User: How does a nanobody grip a patch made largely of small side chains and exposed backbone, with a few aromatic and acidic groups alongside? That is the problem posed by this site on the Mycobacteroides lipoprotein LppU.

Target sequence: MLTPVDCQDSRANYRVIQRVAKPQECVGDADRQYYQNDKDGEWTACLDLAWNSRNCMSFESKDLVSQVDCADSRALDRERPTQLLLNSATAAGCAYGGFAHPIRRFTVCTETQN

Starting nanobody: QVQLVESGGGVVQPGRSLRLSCAASGFTVSEADMGWYRQAPGKQRELVASIDPGLDSTYYADSVKGRFTISRDNSKNTMYLQMNSLKPEDTAVYYCAKLVVDEYGRETFVWGQGTQVTVSS

The predicted pose of the binder on its target:
């Protein structure tokens, strides 16, 4: 579950790519969105997963993602980034799959770790 | 249930042609991102050709460009790979695949069983 604090304190897990009012204003291929409506008004952080060639992303759920050591066997569903494909709208060029961005046209190829 | 069944592989001499078929069930080929991949012994599986849904936009690896043609026949729900001017380095197991998106937004593949293509004299 993506919590209200993750976007502000977890820059290692996510990168803010836009700040907009409503989620539908985010570019359509943003990886995640964090919406808040409070006393300062509504706003949305449009987020990408902060892939780092030195680490893996562990996906405990759709909204619970963290950077971990790729060798950390206690972390669930670890994905290692293997390649960045530019001008690519799909993961067709990835050996094992990946995260496509059809509008911004780049794909992060990944490999699932044991 | 999504299924892909390849056929048309075999042993041929250099310079000859083969046509591979990928019969699909459980989805409509004209609406899917699909491709042909190959894997030679000891090597990683590589993309050979792909075709986008609806627009028939195609991609070819440099090693096969001009020799191979990807196509589909929507009435038979089948994708094809026409392989002309075959070379020994084209020897591999050929797979068709459909891209799917999982719950995390990751694109992965549904694979067929593969069909062997061997080019030798």
């Amino acid at each position: 579950m993506l919590t209200p604090v993750d976007c502000q304190d977890s820059r290692a897990n996510y990168r803010v790519i836009q700040r907009v009012a409503k989620p539908q204003e985010c570019v359509g291929d943003a990886d995640r969105q964090y919406y808040q409506n409070d006393k300062d008004g509504e706003w949305t952080a449009c987020l990408d997963l902060a892939w780092n060639s030195r680490n893996c992303m562990s996906f405990e759920s759709k909204d619970l993602v963290s950077q971990v050591d790729c060798a950390d066997s206690r972390a669930l569903d670890r994905e290692r980034p293997t390649q960045l494909l530019l001008n690519s709208a799909t993961a067709a060029g990835c050996a094992y799959g990946g995260f496509a961005h059809p509008i911004r046209r780049f794909t992060v190829c990944t490999e699932t770790q044991n | 249930q999504v299924q892909l069944v390849e056929s048309g592989g075999g042993v041929v001499q250099p310079g000859r042609s083969l046509r591979l078929s990928c019969a699909a069930s459980g989805f409509t080929v004209s609406e899917a991102d699909m491709g042909w991949y190959r894997q030679a012994p000891g090597k990683q599986r590589e993309l050979v050709a792909s075709i986008d849904p609806g627009l028939d936009s195609t991609y070819y690896a440099d090693s096969v460009k001009g020799r191979f043609t990807i196509s589909r026949d929507n009435s038979k729900n089948t994708m094809y790979l026409q392989m002309n001017s075959l070379k020994p380095e084209d020897t591999a197991v050929y797979y068709c695949a459909k891209l799917v998106v999982d719950e995390y937004g990751r694109e992965t593949f549904v694979w067929g069983q593969g069909t062997q293509v061997t080019v030798s004299s």

Model: It has to match both shape and polarity, and we can see how by comparing each variant with the baseline, the best design so far. Every verdict on binding here, like every structure, comes from prediction rather than measurement. Residues are numbered sequentially along each chain, not by an antibody scheme.

User: What does F109L do in CDR3?

Model: F109L sends computed binding far down. The binder's Phe109 rests against target Ala92 and Tyr96, whereas the leucine variant cannot be placed reliably on the target. Leucine is hydrophobic too, so the ring's size and flatness probably matter.

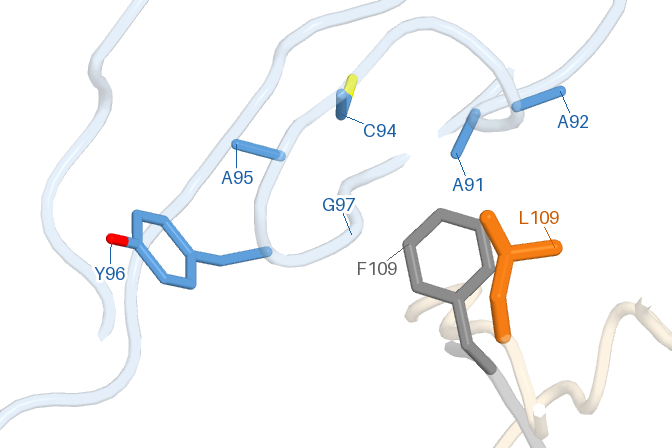
F109L near target Ala92 and Tyr96, with the old side chain gray, the new one orange and target residues blue. Only one of the repeated predictions is pictured each time, with dashes for its possible hydrogen bonds; the description keeps to bonds found in a majority of the models.

User: What about D33Q with R106M?

Model: Computed binding holds about level, so the baseline stays. In CDR3, Arg106 forms a salt bridge with target Glu79 and hydrogen bonds to Thr110, Thr112 and the Tyr96 backbone. Methionine loses these but still lies along target Glu79, Gly98 and Phe99, adding Gly97. Meanwhile, Gln33 in CDR1 settles against target Thr90, and binder Leu99 reaches target Ala91. Extra packing may offset the lost polar bonds, though the two mutations cannot be separated.

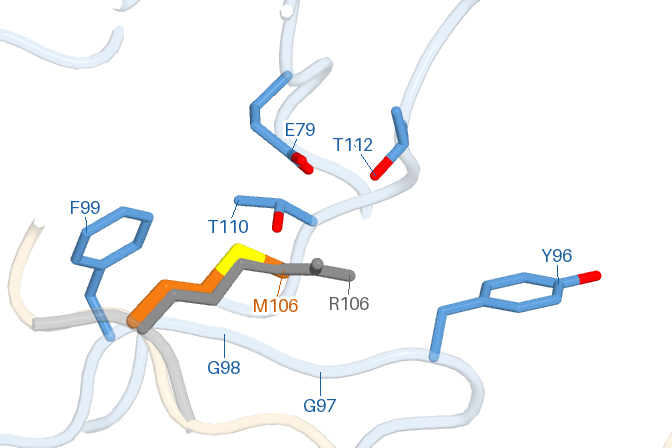
R106M beside target Glu79, Gly98, Phe99 and Thr110.

User: And G105N together with F109Y?

Model: That pair takes computed binding down. Binder position 105 only grazes the target with either residue, while Tyr109 leaves target Ala92 and Tyr96 for Gly97. The binder gains contacts with target Lys62, but its Arg106 loses the hydrogen bond to target Thr112. The shifted ring is a plausible cause, though this step does not isolate it.

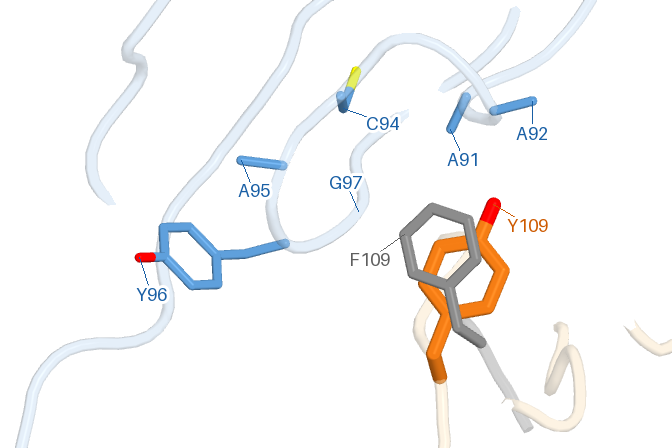
F109Y with target Ala92, Tyr96 and Gly97.

User: How do Y104R and F109E fare together?

Model: Computed binding goes down. In CDR3, Tyr104 lies against target Phe59, Ser61 and Lys62. Arginine keeps Phe59, forms a salt bridge with target Glu79 and bonds through its backbone to target Arg32. However, Glu109 hardly reaches the target, and binder Tyr37, Leu47 and Leu99 all lose hold of target Ala92. A carboxylate probably suits that nonpolar spot poorly.

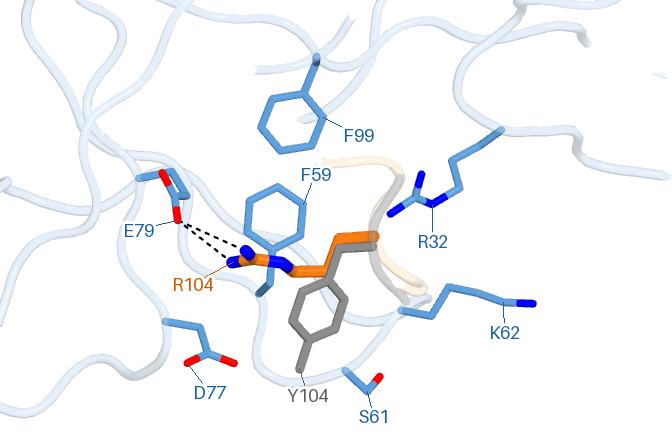
Y104R among target Arg32, Phe59, Lys62 and Glu79.

User: Suppose R106L is paired with F109L.

Model: This lowers computed binding. Binder Leu106 keeps the packing against target Glu79, Gly98 and Phe99 but none of arginine's polar bonds. Binder Leu109 finds no lasting contact, and Leu47 and Leu99 come away from target Ala92. The contacts do not explain why the drop is smaller than with F109L alone.

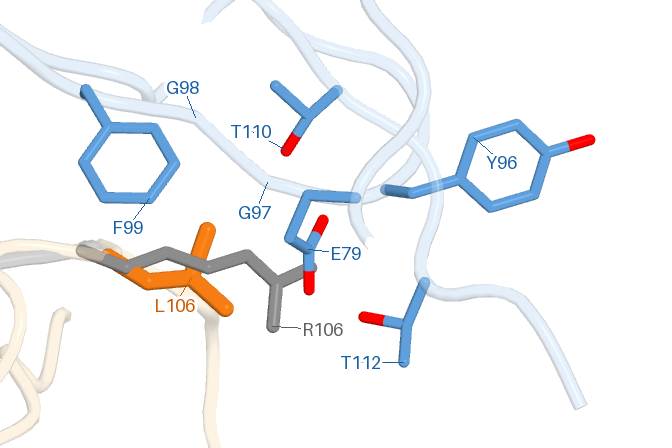
R106L next to target Glu79, Gly98 and Phe99.

User: What happens with R106T alone?

Model: Computed binding goes down sharply, and no dependable bound arrangement emerges. Threonine is short and branched, so it probably can reproduce neither arginine's bonds to target Glu79 and Thr110 nor the packing along Gly98 and Phe99 that methionine and leucine retain.

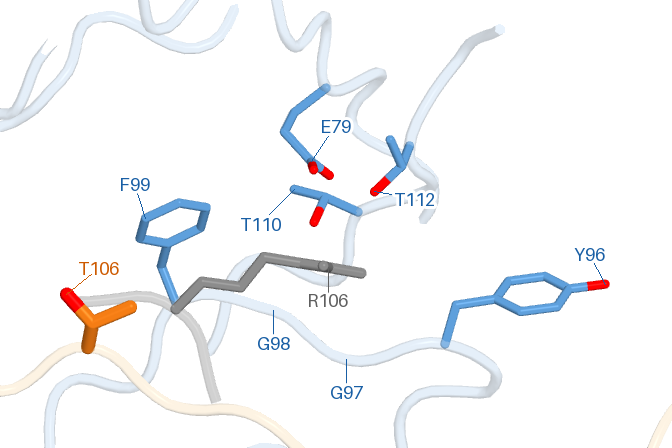
R106T, laid onto the earlier design's pose, near target Glu79, Phe99 and Thr110.

User: Does L99I change anything?

Model: It leaves computed binding essentially unchanged, and the baseline keeps Leu99. Both isomers touch target Ala92 from this CDR3 position, suggesting that the contact tolerates a change in branching.

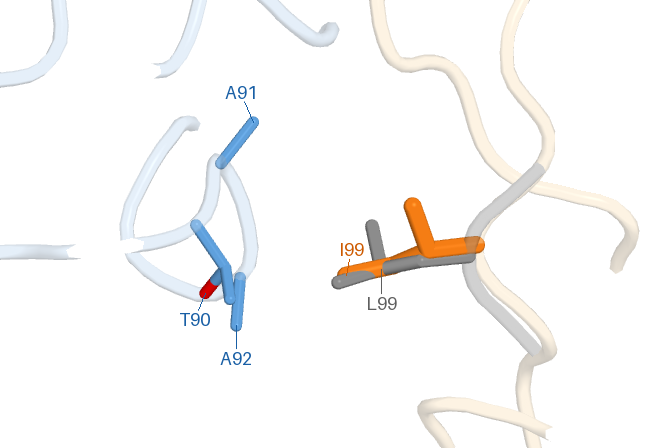
L99I beside target Thr90, Ala91 and Ala92.

User: And L99N combined with F109G?

Model: Down goes computed binding, by a wide margin. Binder Leu99 and Phe109 both meet target Ala92 in the baseline, while the variant has no trustworthy placement. Making one polar and removing the other's side chain likely strips away that nonpolar cover, although their shares of the loss are unknown.

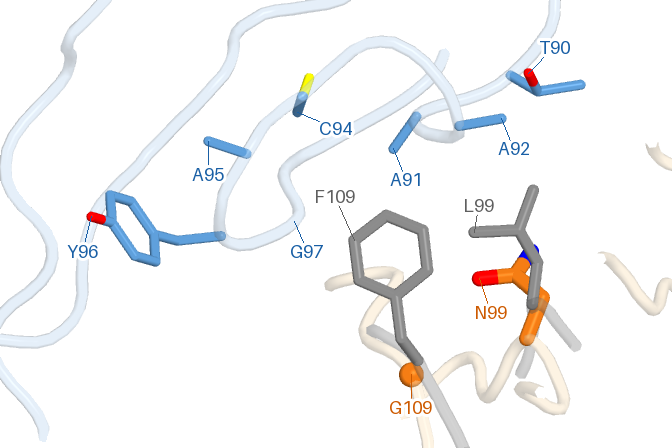
F109G and L99N around target Ala92 and Tyr96.

User: What comes of L99V with E107R?

Model: Computed binding falls steeply, with no reliable complex to inspect. In the baseline, Glu107 of CDR3 touches target Ala91, hydrogen bonds to its backbone and pairs backbone to backbone with target Gly98. A longer, positive arginine might disrupt that fit, or the shorter valine might fall short of target Ala92.

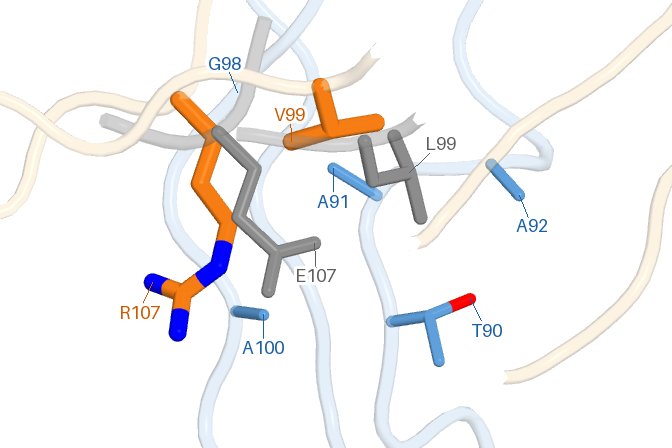
E107R and L99V with target Ala91, Ala92 and Gly98.

User: How about Y104W?

Model: There is no real movement in computed binding, so it is not kept. Tryptophan covers the same target residues as tyrosine, Phe59, Ser61 and Lys62, and binder Phe109 picks up target Cys94. A larger ring seems to offer little here.

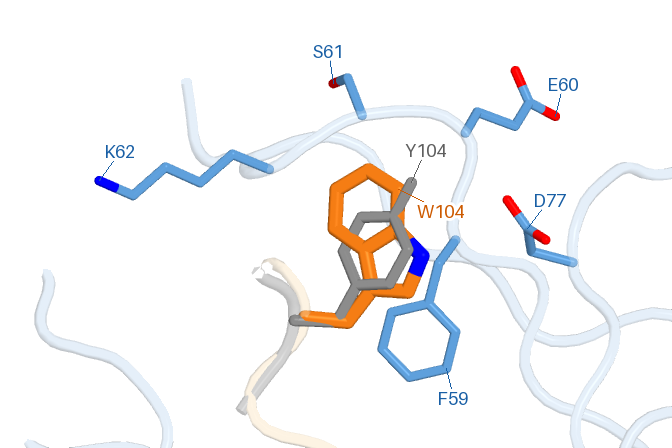
Y104W against target Phe59, Ser61 and Lys62.

User: What does E107Q do?

Model: With E107Q, computed binding goes up, and this variant becomes the baseline. Glutamine preserves glutamate's contacts with target Ala91 and Gly98, while binder Leu99 gains a contact with Ala91 on the target. The amide has nearly the same shape without the charge, so it may be cheaper to bury against backbone, especially at a site with acidic residues.

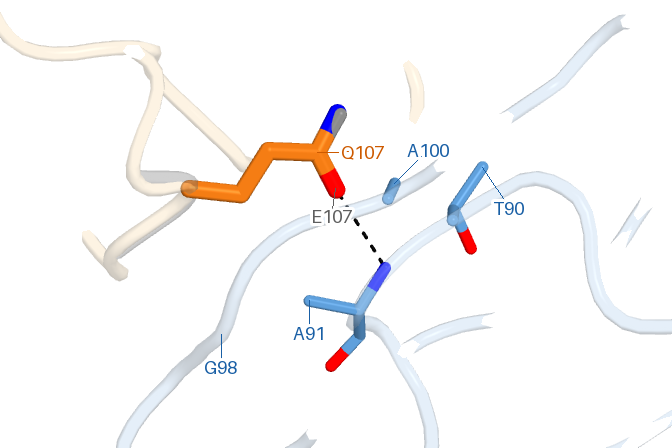
E107Q near target Thr90, Ala91 and Gly98.

User: With Gln107 in place, what about G105W?

Model: It brings computed binding down. Like glycine, tryptophan only brushes target Gly98 and Phe99. The neighbouring binder Arg106 gains a salt bridge to target Asp77 but loses its contacts with Gly98 and Thr112. The loop may need glycine's flexibility to seat that arginine.

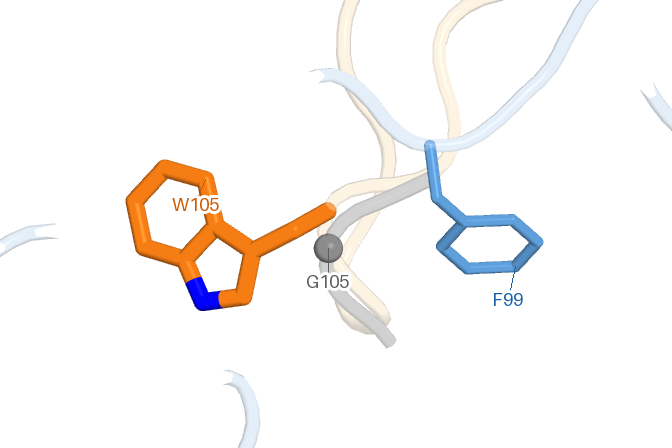
G105W beside target Phe99.

User: And D33Y with S50Y, in CDR1 and CDR2?

Model: Computed binding goes down with this pair. The tyrosines turn glancing contacts into packing, binder Tyr33 on target Thr90 and binder Tyr50 on target Ala92. Yet binder Leu99 loses target Ala91, and binder Arg106 loses its bond to target Thr112. The added bulk may nudge CDR3 out of position.

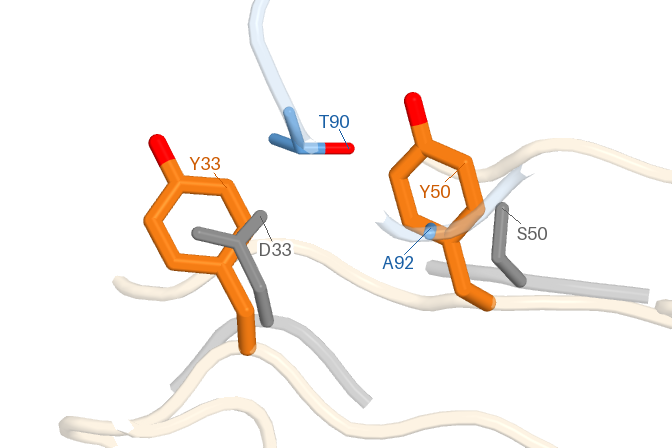
S50Y and D33Y facing target Thr90 and Ala92.

User: What happens when Y104R is the only mutation in a step?

Model: Computed binding goes up, and Y104R joins E107Q in the baseline. Arginine gives up target Ser61 and Lys62, keeps Phe59 and adds a salt bridge to Glu79. Binder Arg106 gains target Gly97 and the Thr110 backbone while losing Thr112. Binder Tyr37 also gains packing on target Ala92, though binder Leu99 slips off target Ala91. A second positive charge plausibly suits this acidic spot, which points to F109E as the liability in the earlier pair.

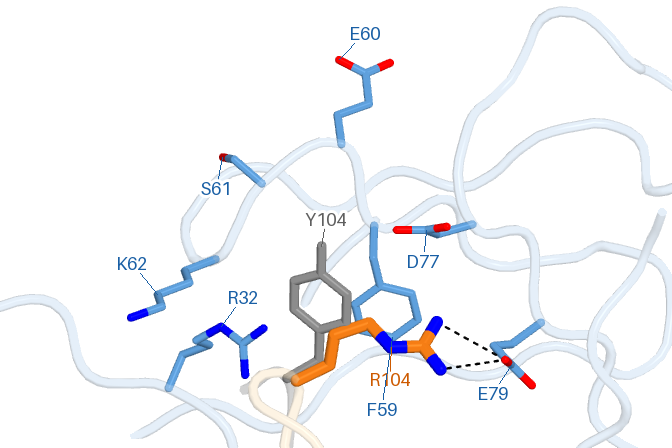
Y104R with target Phe59, Ser61, Lys62 and Glu79.

User: How does F109I fare on that baseline?

Model: It drives computed binding far down. Binder Phe109 now spans target Ala92, Cys94 and Tyr96, but isoleucine reaches only Ala92. The binder's framework residues Tyr37 and Leu47, along with its Leu99, also lose that alanine, so the ring appears to brace the whole cluster.

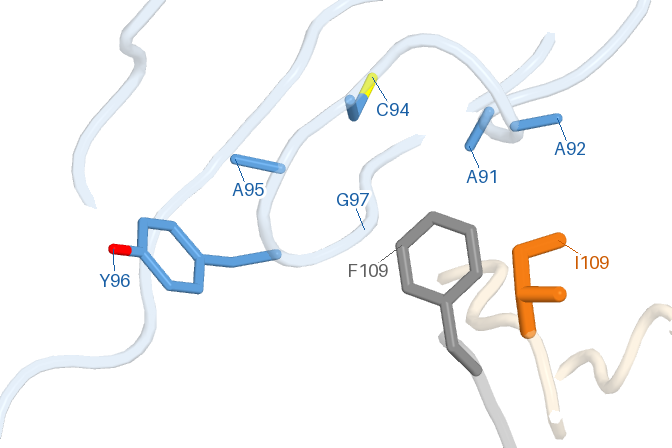
F109I beside target Ala92, Cys94 and Tyr96.

User: And R106E?

Model: Computed binding drops heavily. Glutamate still touches target Gly98 and Phe99 and bonds to Thr110, but it puts a negative charge beside target Glu79, where there was a salt bridge. Repulsion probably shifts the binder: its Tyr37, Leu47 and Leu99 lose target Ala92, while its Phe109 and Trp111 find target Ala91 and Ala92, respectively.

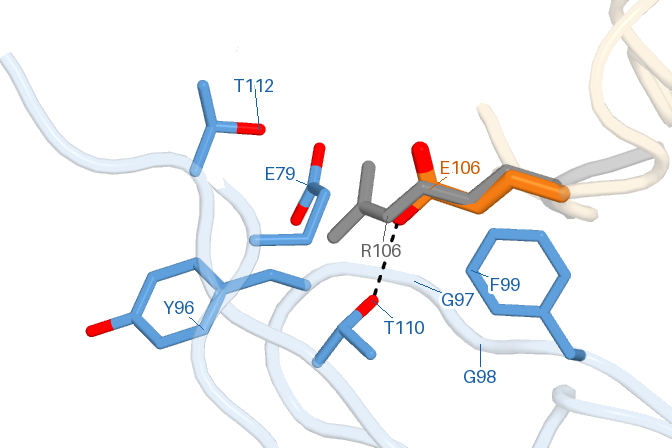
R106E near target Glu79, Gly98, Phe99 and Thr110.

User: What about F109Y by itself?

Model: Computed binding goes a long way down. Tyrosine sits on target Ala91 and Ala92, leaving Cys94 and Tyr96. Binder Trp111 comes onto target Ala92 as binder Tyr37, Leu47 and Leu99 lose it. The only addition is a hydroxyl, which may lack room or a bonding partner where phenylalanine sits.

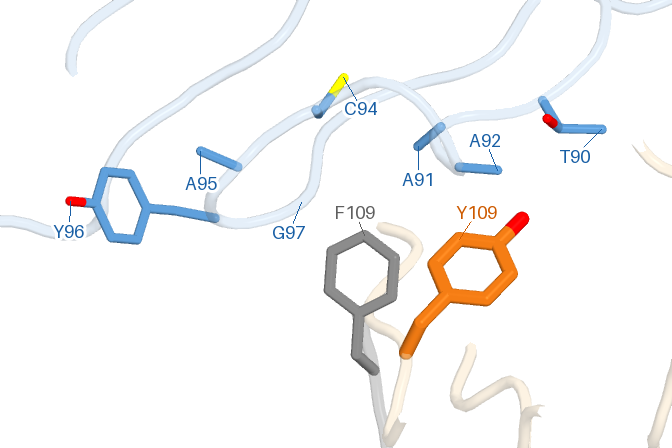
F109Y among target Ala91, Ala92, Cys94 and Tyr96.

User: What do V101T and T108S do together?

Model: They move computed binding up, and both are carried forward. Neither valine nor threonine at binder position 101 makes a persistent target contact, and position 108 only skims target Tyr96 and Gly97 before and after. The contacts do not explain the gain, and neither CDR3 mutation can be credited alone.

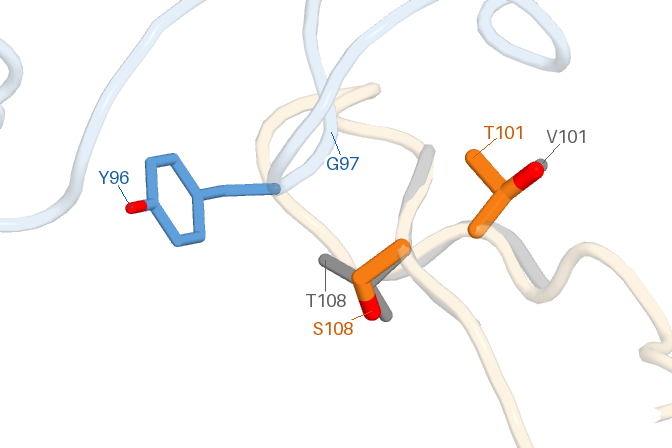
T108S and V101T with target Tyr96 and Gly97.

User: Which design comes out best overall?

Model: The one carrying V101T, Y104R, E107Q and T108S. Its computed binding is far above that of the start, and its interface is predicted with confidence.

Its sequence: QVQLVESGGGVVQPGRSLRLSCAASGFTVSEADMGWYRQAPGKQRELVASIDPGLDSTYYADSVKGRFTISRDNSKNTMYLQMNSLKPEDTAVYYCAKLVTDERGRQSFVWGQGTQVTVSS

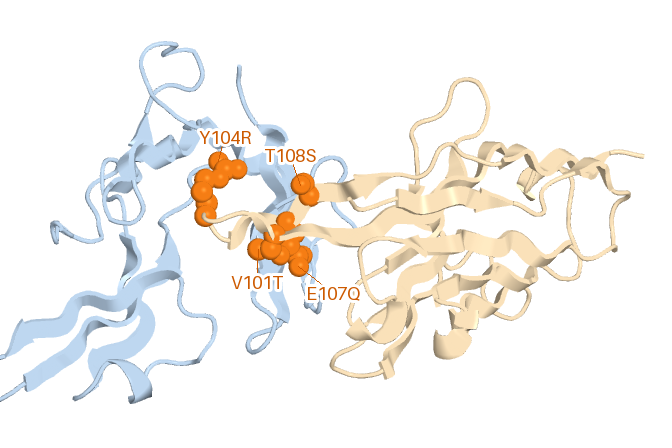
The whole final complex, with the target pale blue, the binder pale orange and side chains that differ from the start as orange spheres.

User: So what does this target want from a binder?

Model: The predictions favor an interface carried mainly by CDR3. Around target Ala92, they favor snug nonpolar packing: phenylalanine at binder position 109, reaching target Cys94 and Tyr96, and leucine or isoleucine at binder position 99. Framework Leu47 adds packing, and framework Tyr37 bonds to the target backbone.

Near target Glu79, they favor arginine at binder positions 104 and 106, long enough to pack as well as pair charges. Reach seems especially important at 106, where methionine is tolerated alongside D33Q. Neutral glutamine is preferred at binder position 107, against target Ala91, and the binder's Thr101 and Ser108 are favored as a pair.

They disfavor a short or acidic residue at binder position 106, tryptophan in place of its Gly105, and paired tyrosines at its positions 33 and 50. Most consistently, they argue against replacing the binder's Phe109, since every variant that does so has lower computed binding.